The starting design was a 93-residue minibinder that lay against a tetratricopeptide repeat protein from Alkalicoccobacillus, making nearly all its contacts through its second helix.

Target sequence: MFREAITHLDHGEYKKAQTLLLTLVKEKPNEAELQFYLASTYDGLGQETEAIPHYQQAIELGLTGVNYEKAYVQLGSSLRCIGKYAEAEKIFHSGLKEFPKNAALSVFLAITEYNLGYTRQSTQRLLTVLMEEPTNEWLQTYKKALTFYAAHLDETWTDTSDT

Starting binder sequence: SAAEIRAHRRELRRLSRQIDATQRALAQTRAALAAGGDPEPLERRKQALFRRFRRLFYADARVHLLLNAAEKEFLRETGGEGGERELERIRQE

In silico complex, binder last:
């Protein structure tokens, strides 16, 4: 069941993956990776409000490895997308305490600082990334998203589940 | 394996085409808004396009991480300059 759910996620079949993961979470509610993958299905369906508590739960339950890094990026981004900039800022700062060399966290935080009106902090952070981590693998991983947000810094999105 | 690397690279190209098509649709929607088109359906379309971008970006990031892992494993298995030359050849395809 778990491997089948991950296969669906890898193929972008978010609803099918979500159905399986909801069953698995009911059976094992304290498994951090199940919460993380469940959150990923809500994100894949454009349901950021629904994704947020599951990302939070995964982190609280002791998520580890690359998914732990991804959880900070994706939770912070979900909060930012629905306009919760102060909460996003706290998540990105917490992620940087754990992963100080994850340049994607730094750039997402800088975008959030811009949204909060902290223009000096935002600019300083971006310049530091350019000087210290210009070829960081996490920047390449999120390059298309970051390129899009650079052109749409002030856009927010309504969660489809709220309407 | 080289087959896995090629598969992930094909998927990245497919996602890139979908992102490009979505970008063109957004540009058309914004042009219609600027020309004084009906704002309610056009704004709904703009919102739908932004949600589609987000889904495509997460898919792209996931495939990029899978590709990176497959490339690292390939280099570990093949080792040395031969493996790096073969990987660079695959990247030029």

Binder residues F50, F53 and F57 gathered around target F148, while A61, H64 and L65 covered target T141. Around them, binder R30, R54, D60, R62 and K72 formed salt bridges with target E155, E48, K144, D10 and E137, respectively. All structures and effects on binding described here came from computation, not experiment. Each variant was compared with the baseline, the best design up to that point, and every mutation was in the binder.

The variant Q23K with F50Y ranked level with the baseline in the prediction. Position 23, in the first helix, had no lasting contact with the target either way. The tyrosine kept the phenylalanine's contacts with target F148, E155 and W157 but lost H152, and its hydroxyl found no hydrogen-bond partner.

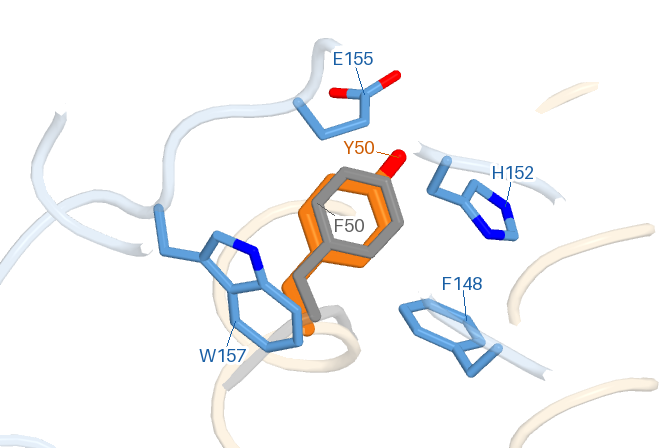
F50Y beside target F148, H152, E155 and W157, with the old side chain in gray, the new one in orange and target residues in blue. The close-ups each come from a single predicted structure, whose polar contacts are dashed; the discussion ignores those that don't recur across predictions.

Q47V with F50W also left predicted binding about the same. Valine gave up a marginal contact with the target's T156–T158 loop. Tryptophan retained target F148 and W157, exchanging H152 and E155 for C81 and Y149, so the site appeared to have room for a larger aromatic ring.

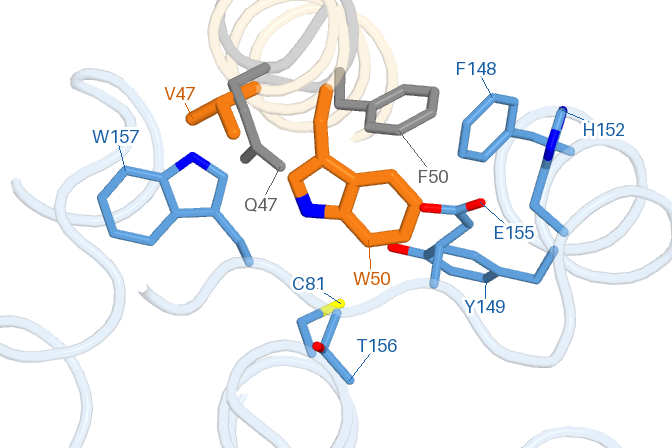
F50W and Q47V with target C81, F148, Y149, H152, E155, T156 and W157.

R54A with R62P was predicted to bind far worse. The arginines had formed salt bridges with target E48 and D10, and without them the binder could not be placed reliably. Proline probably also distorted the second helix, since it cannot donate a backbone hydrogen bond.

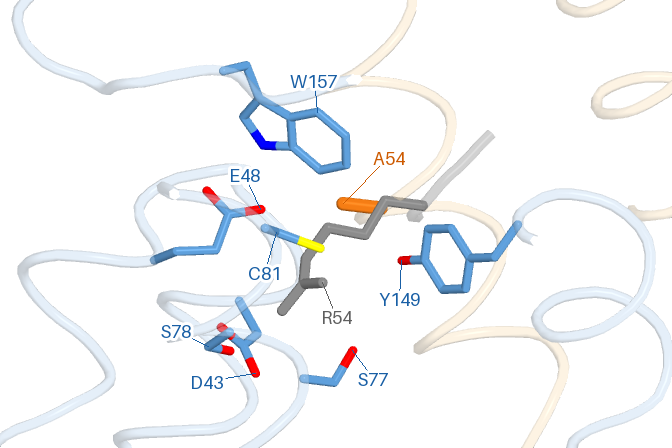
R54A with target D43, E48, S77, S78, C81, Y149 and W157.

For F50L with Y58K, the predicted effect was negative. Leucine still reached target F148 and W157, but not H152 or E155. Lysine added salt bridges to target D43 and E48 and a hydrogen bond to S78. These may not have compensated for the loss of both aromatic rings, or for stripping water from the charged groups.

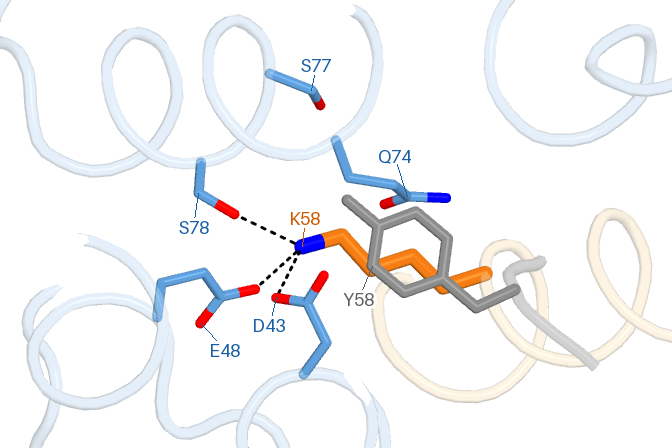
Y58K with target D43, E48, Q74, S77 and S78.

R30E with N68L made no appreciable difference to the prediction. Glutamate lost the arginine's hydrogen bond to target H152 and salt bridge to E155, while leucine rested against target E137 without the asparagine's hydrogen bond. These polar links at opposite ends of the interface seemed dispensable.

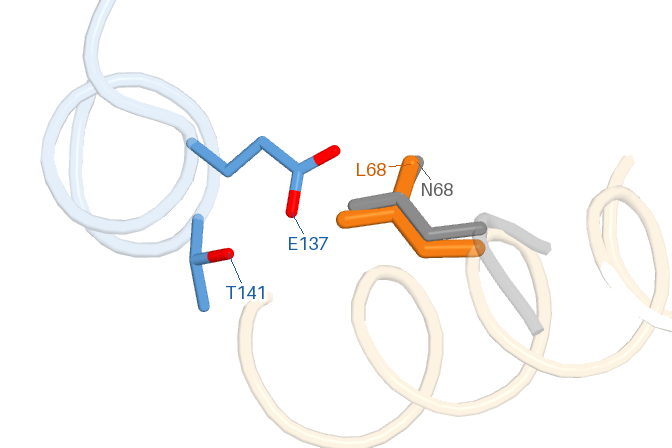
N68L with target E137 and T141.

R54Q with R55S came out ahead in the prediction and became the baseline. Glutamine stayed against target E48, trading the salt bridge for a hydrogen bond to Y149. Serine hydrogen-bonded to the backbone of target G44, where arginine had only rested. Binder Y58 also gained contacts with target Y14, S40 and G44, suggesting that the shorter side chains together let the helix sit more snugly.

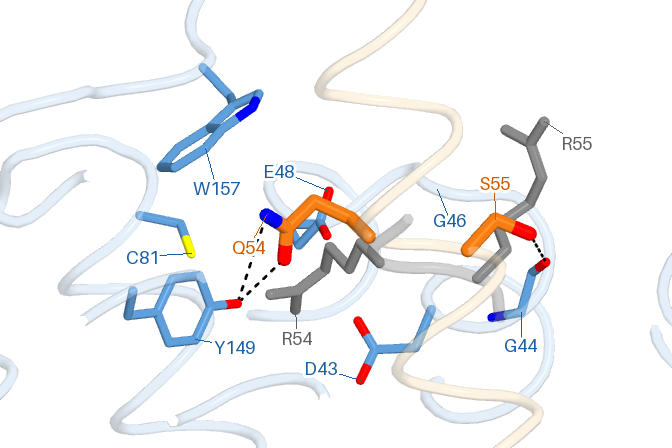
R54Q and R55S with target D43, G44, G46, E48, C81, Y149 and W157.

Q47W with Q54L was expected to be a weaker binder. Tryptophan lay against target T156 and W157, which glutamine had only grazed. Leucine touched target E48 and W157 but could not hydrogen-bond to Y149, and binder N68 lost its bond to target E137. The added nonpolar contact may not have repaid these polar losses.

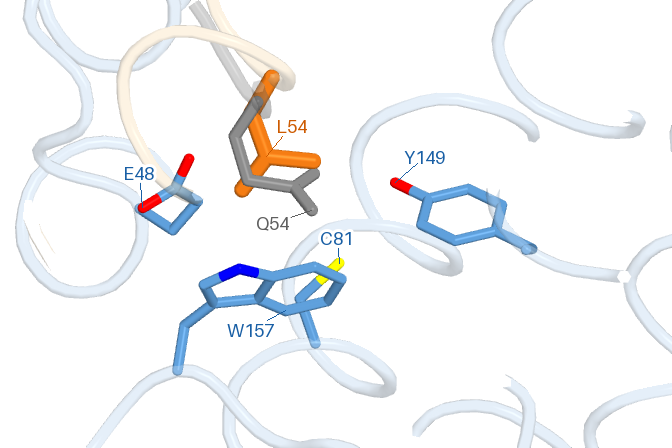
Q54L with target E48, C81, Y149 and W157.

The prediction for S55R with Y58E was essentially unchanged. The restored arginine lost serine's bond to the backbone of target G44. Glutamate gave up tyrosine's contacts with target Y14 and S40 and came near the like-charged D43, but a salt bridge to K70 and a hydrogen bond to Q74 plausibly offset this.

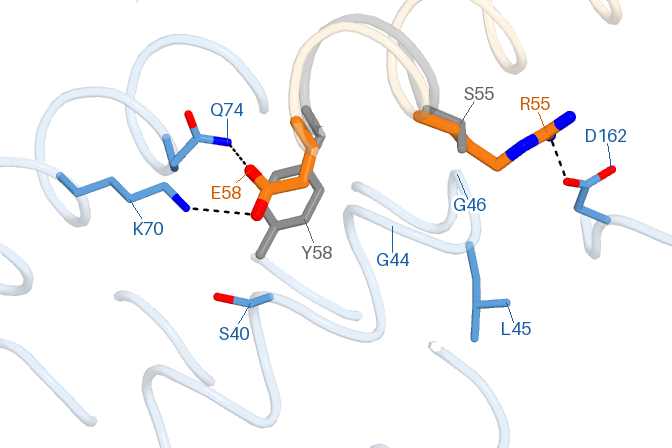
Y58E and S55R with target S40, G44, L45, G46, K70, Q74 and D162.

D60S with R62Q ranked worse in the prediction. Serine lost the aspartate's salt bridge to target K144. Glutamine hydrogen-bonded to target K70, relieving a close approach of positive charges, but abandoned L9 and the salt bridge to D10. Either broken charge pair could have contributed.

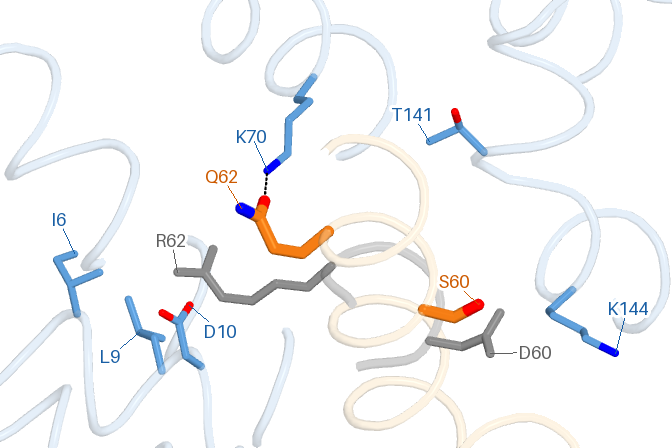
R62Q and D60S with target I6, L9, D10, K70, T141 and K144.

Q54F with Y58T was predicted to bind about as well as the baseline. Phenylalanine lost the hydrogen bond to target Y149 but spread across D43, E48, S77, C81 and W157. Threonine replaced the tyrosine's broad contacts with a hydrogen bond to target Q74. One ring may have made up for the other.

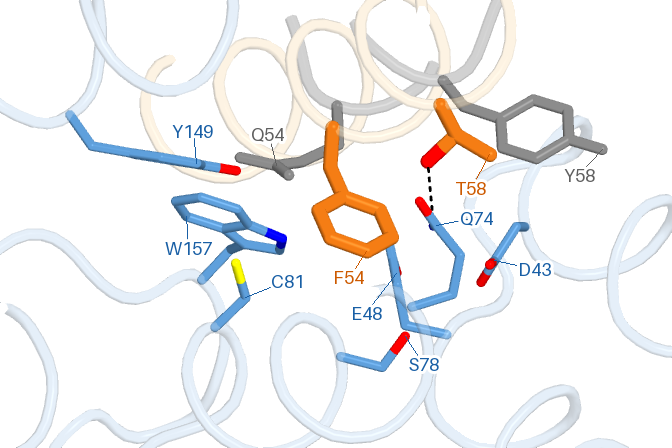
Q54F and Y58T with target D43, E48, Q74, S78, C81, Y149 and W157.

R51K with K72Q had a neutral predicted effect. Lysine lost the arginine's hydrogen bond to the backbone of target G46, and glutamine lost the salt bridge to target E137. Both links were peripheral, where competition from water probably limited their value.

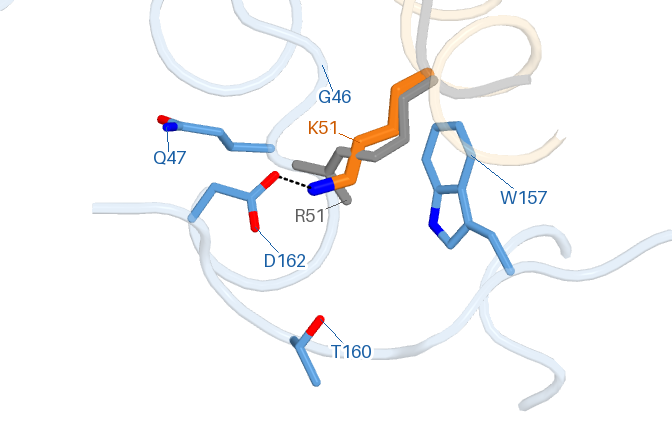
R51K with target G46, Q47, W157, T160 and D162.

A61G with R62Q came out behind in the prediction. Glycine removed the methyl group that had met target Y142, and it tends to destabilize helices. Glutamine again exchanged target L9 and D10 for a hydrogen bond to K70. Its recurrence in a poorer variant pointed toward a need for R62, without isolating it.

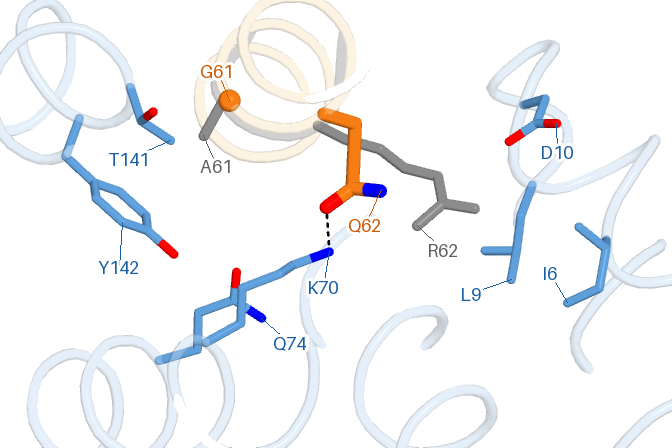
R62Q and A61G with target I6, L9, D10, K70, Q74, T141 and Y142.

A59D with L65M ranked better in the prediction and was carried forward. Aspartate hydrogen-bonded to target Y14, which alanine had scarcely reached. The longer, flexible methionine kept leucine's contacts with target K70, W138 and T141 and extended to Y142. Binder R62 moved away from target K70, exchanging its salt bridge for hydrogen bonds to Y14 and the D10 backbone. Any of these changes might have helped.

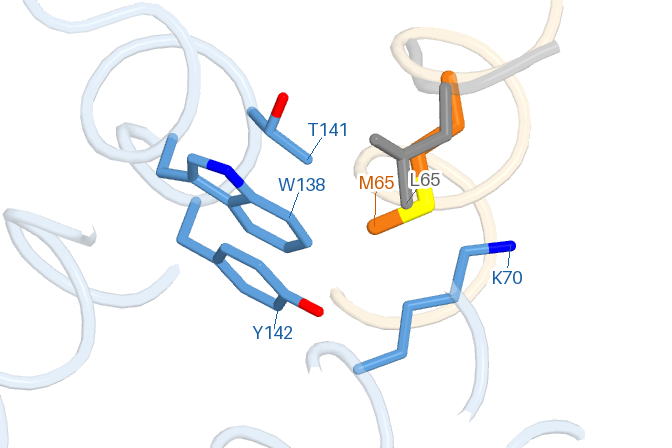
L65M with target K70, W138, T141 and Y142.

R62W with M65D had a strongly negative predicted effect, and no dependable arrangement of the complex emerged. Tryptophan was unlikely to reproduce arginine's hydrogen bonds to target D10 and Y14. Aspartate put a short, charged group where methionine had lain against target W138 and Y142, probably an unfavorable setting for it.

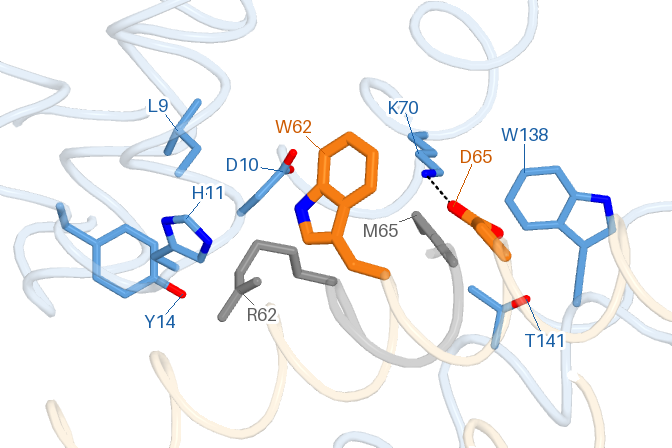
R62W and M65D with target L9, D10, H11, Y14, K70, W138 and T141.

Y58L with N68Q came out even in the prediction. Leucine retained target Y14 and D43 but lost S40, G44 and Q74. The longer glutamine hydrogen-bonded to target T141 and the E137 backbone, perhaps balancing the reduced contact at position 58.

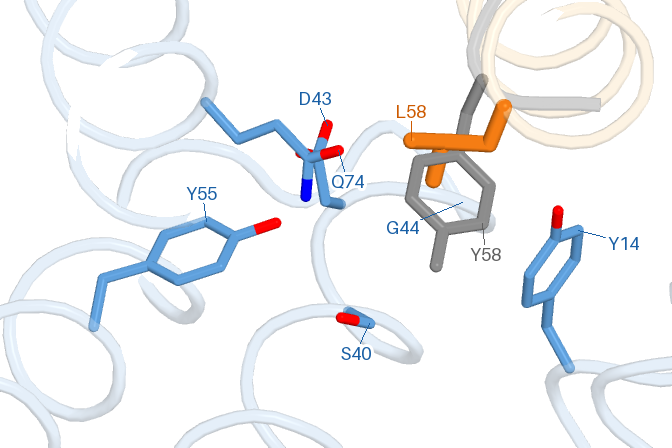
Y58L with target Y14, S40, D43, G44, Y55 and Q74.

R30K with A61I was expected to be a stronger binder and became the baseline. Lysine preserved arginine's links to target H152 and E155. Isoleucine covered target T141 as well as Y142, while binder M65 withdrew from both and Y58 gained a hydrogen bond to target K70. Better filling at position 61 was the likelier explanation, although it was not tested alone.

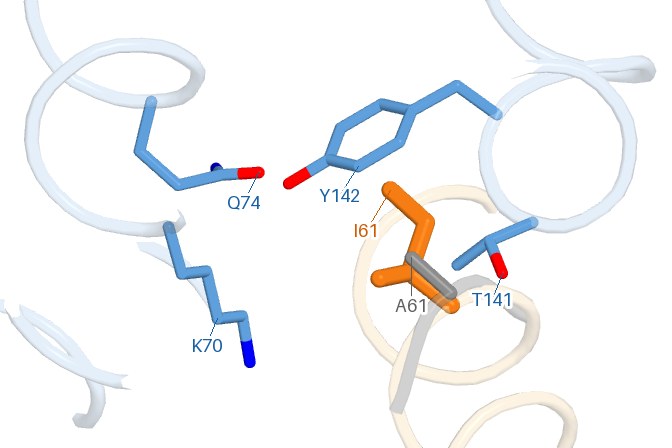
A61I with target K70, Q74, T141 and Y142.

K30N with R51S ranked about the same in the prediction. Asparagine lost hold of target H152 and E155, again suggesting that position 30 contributed little. Serine replaced arginine's hydrogen bond to target T160 with one to the G46 backbone.

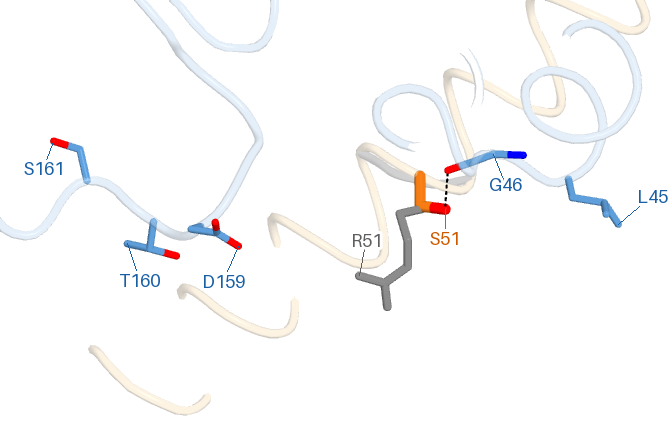
R51S with target L45, G46, D159, T160 and S161.

Y58E with D59E was predicted to bind neither better nor worse. At position 58, glutamate exchanged hydrogen bonds to target S40 and K70 for a salt bridge to K70, close to the like-charged D43. At position 59, it lost aspartate's hydrogen bond to target Y14. Binder R62 regained its salt bridge to target D10, possibly in compensation.

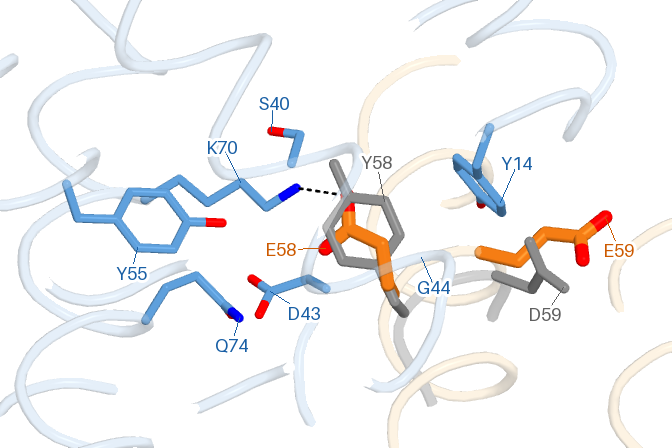
Y58E and D59E with target Y14, S40, D43, G44, Y55, K70 and Q74.

The best design carried R30K, R54Q, R55S, A59D, A61I and L65M. It was predicted to bind far better than the starting design, with a confidently modelled interface.

Final binder sequence: SAAEIRAHRRELRRLSRQIDATQRALAQTKAALAAGGDPEPLERRKQALFRRFQSLFYDDIRVHMLLNAAEKEFLRETGGEGGERELERIRQE

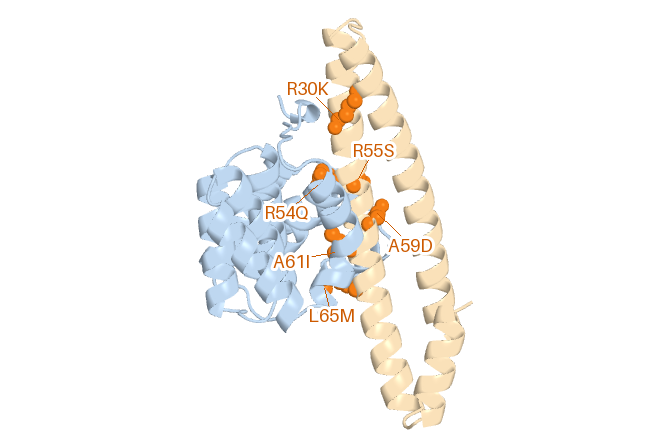
The final complex, with the target in pale blue, the binder in pale orange and the mutated side chains as orange spheres.

For this target, the predictions favored a helix with nonpolar contacts at two patches. Binder F50, F53 and F57 surrounded target F148; position 50 accepted other aromatic residues, while 53 and 57 were never varied. Beside target T141, Y142 and K70, the favored residues were isoleucine at binder position 61 and methionine at 65. Short or neutral polar side chains supplied hydrogen bonds, from binder Q54 to target Y149, S55 to the G44 backbone and D59 to Y14, although some of these could be traded away. Binder R62, facing target D10 and Y14, looked the most important charge to keep, since every variant replacing it ranked worse, and D60 opposite target K144 may also have mattered. Binder positions 30, 51, 68 and 72 were permissive, as was 58 for the most part.

Because mutations came in pairs, each of these preferences remained an inference. With that caution, the predictions argued against proline in the binding helix, glycine at 61, aspartate at 65, leucine at 50 together with lysine at 58, and tryptophan at 47 together with leucine at 54.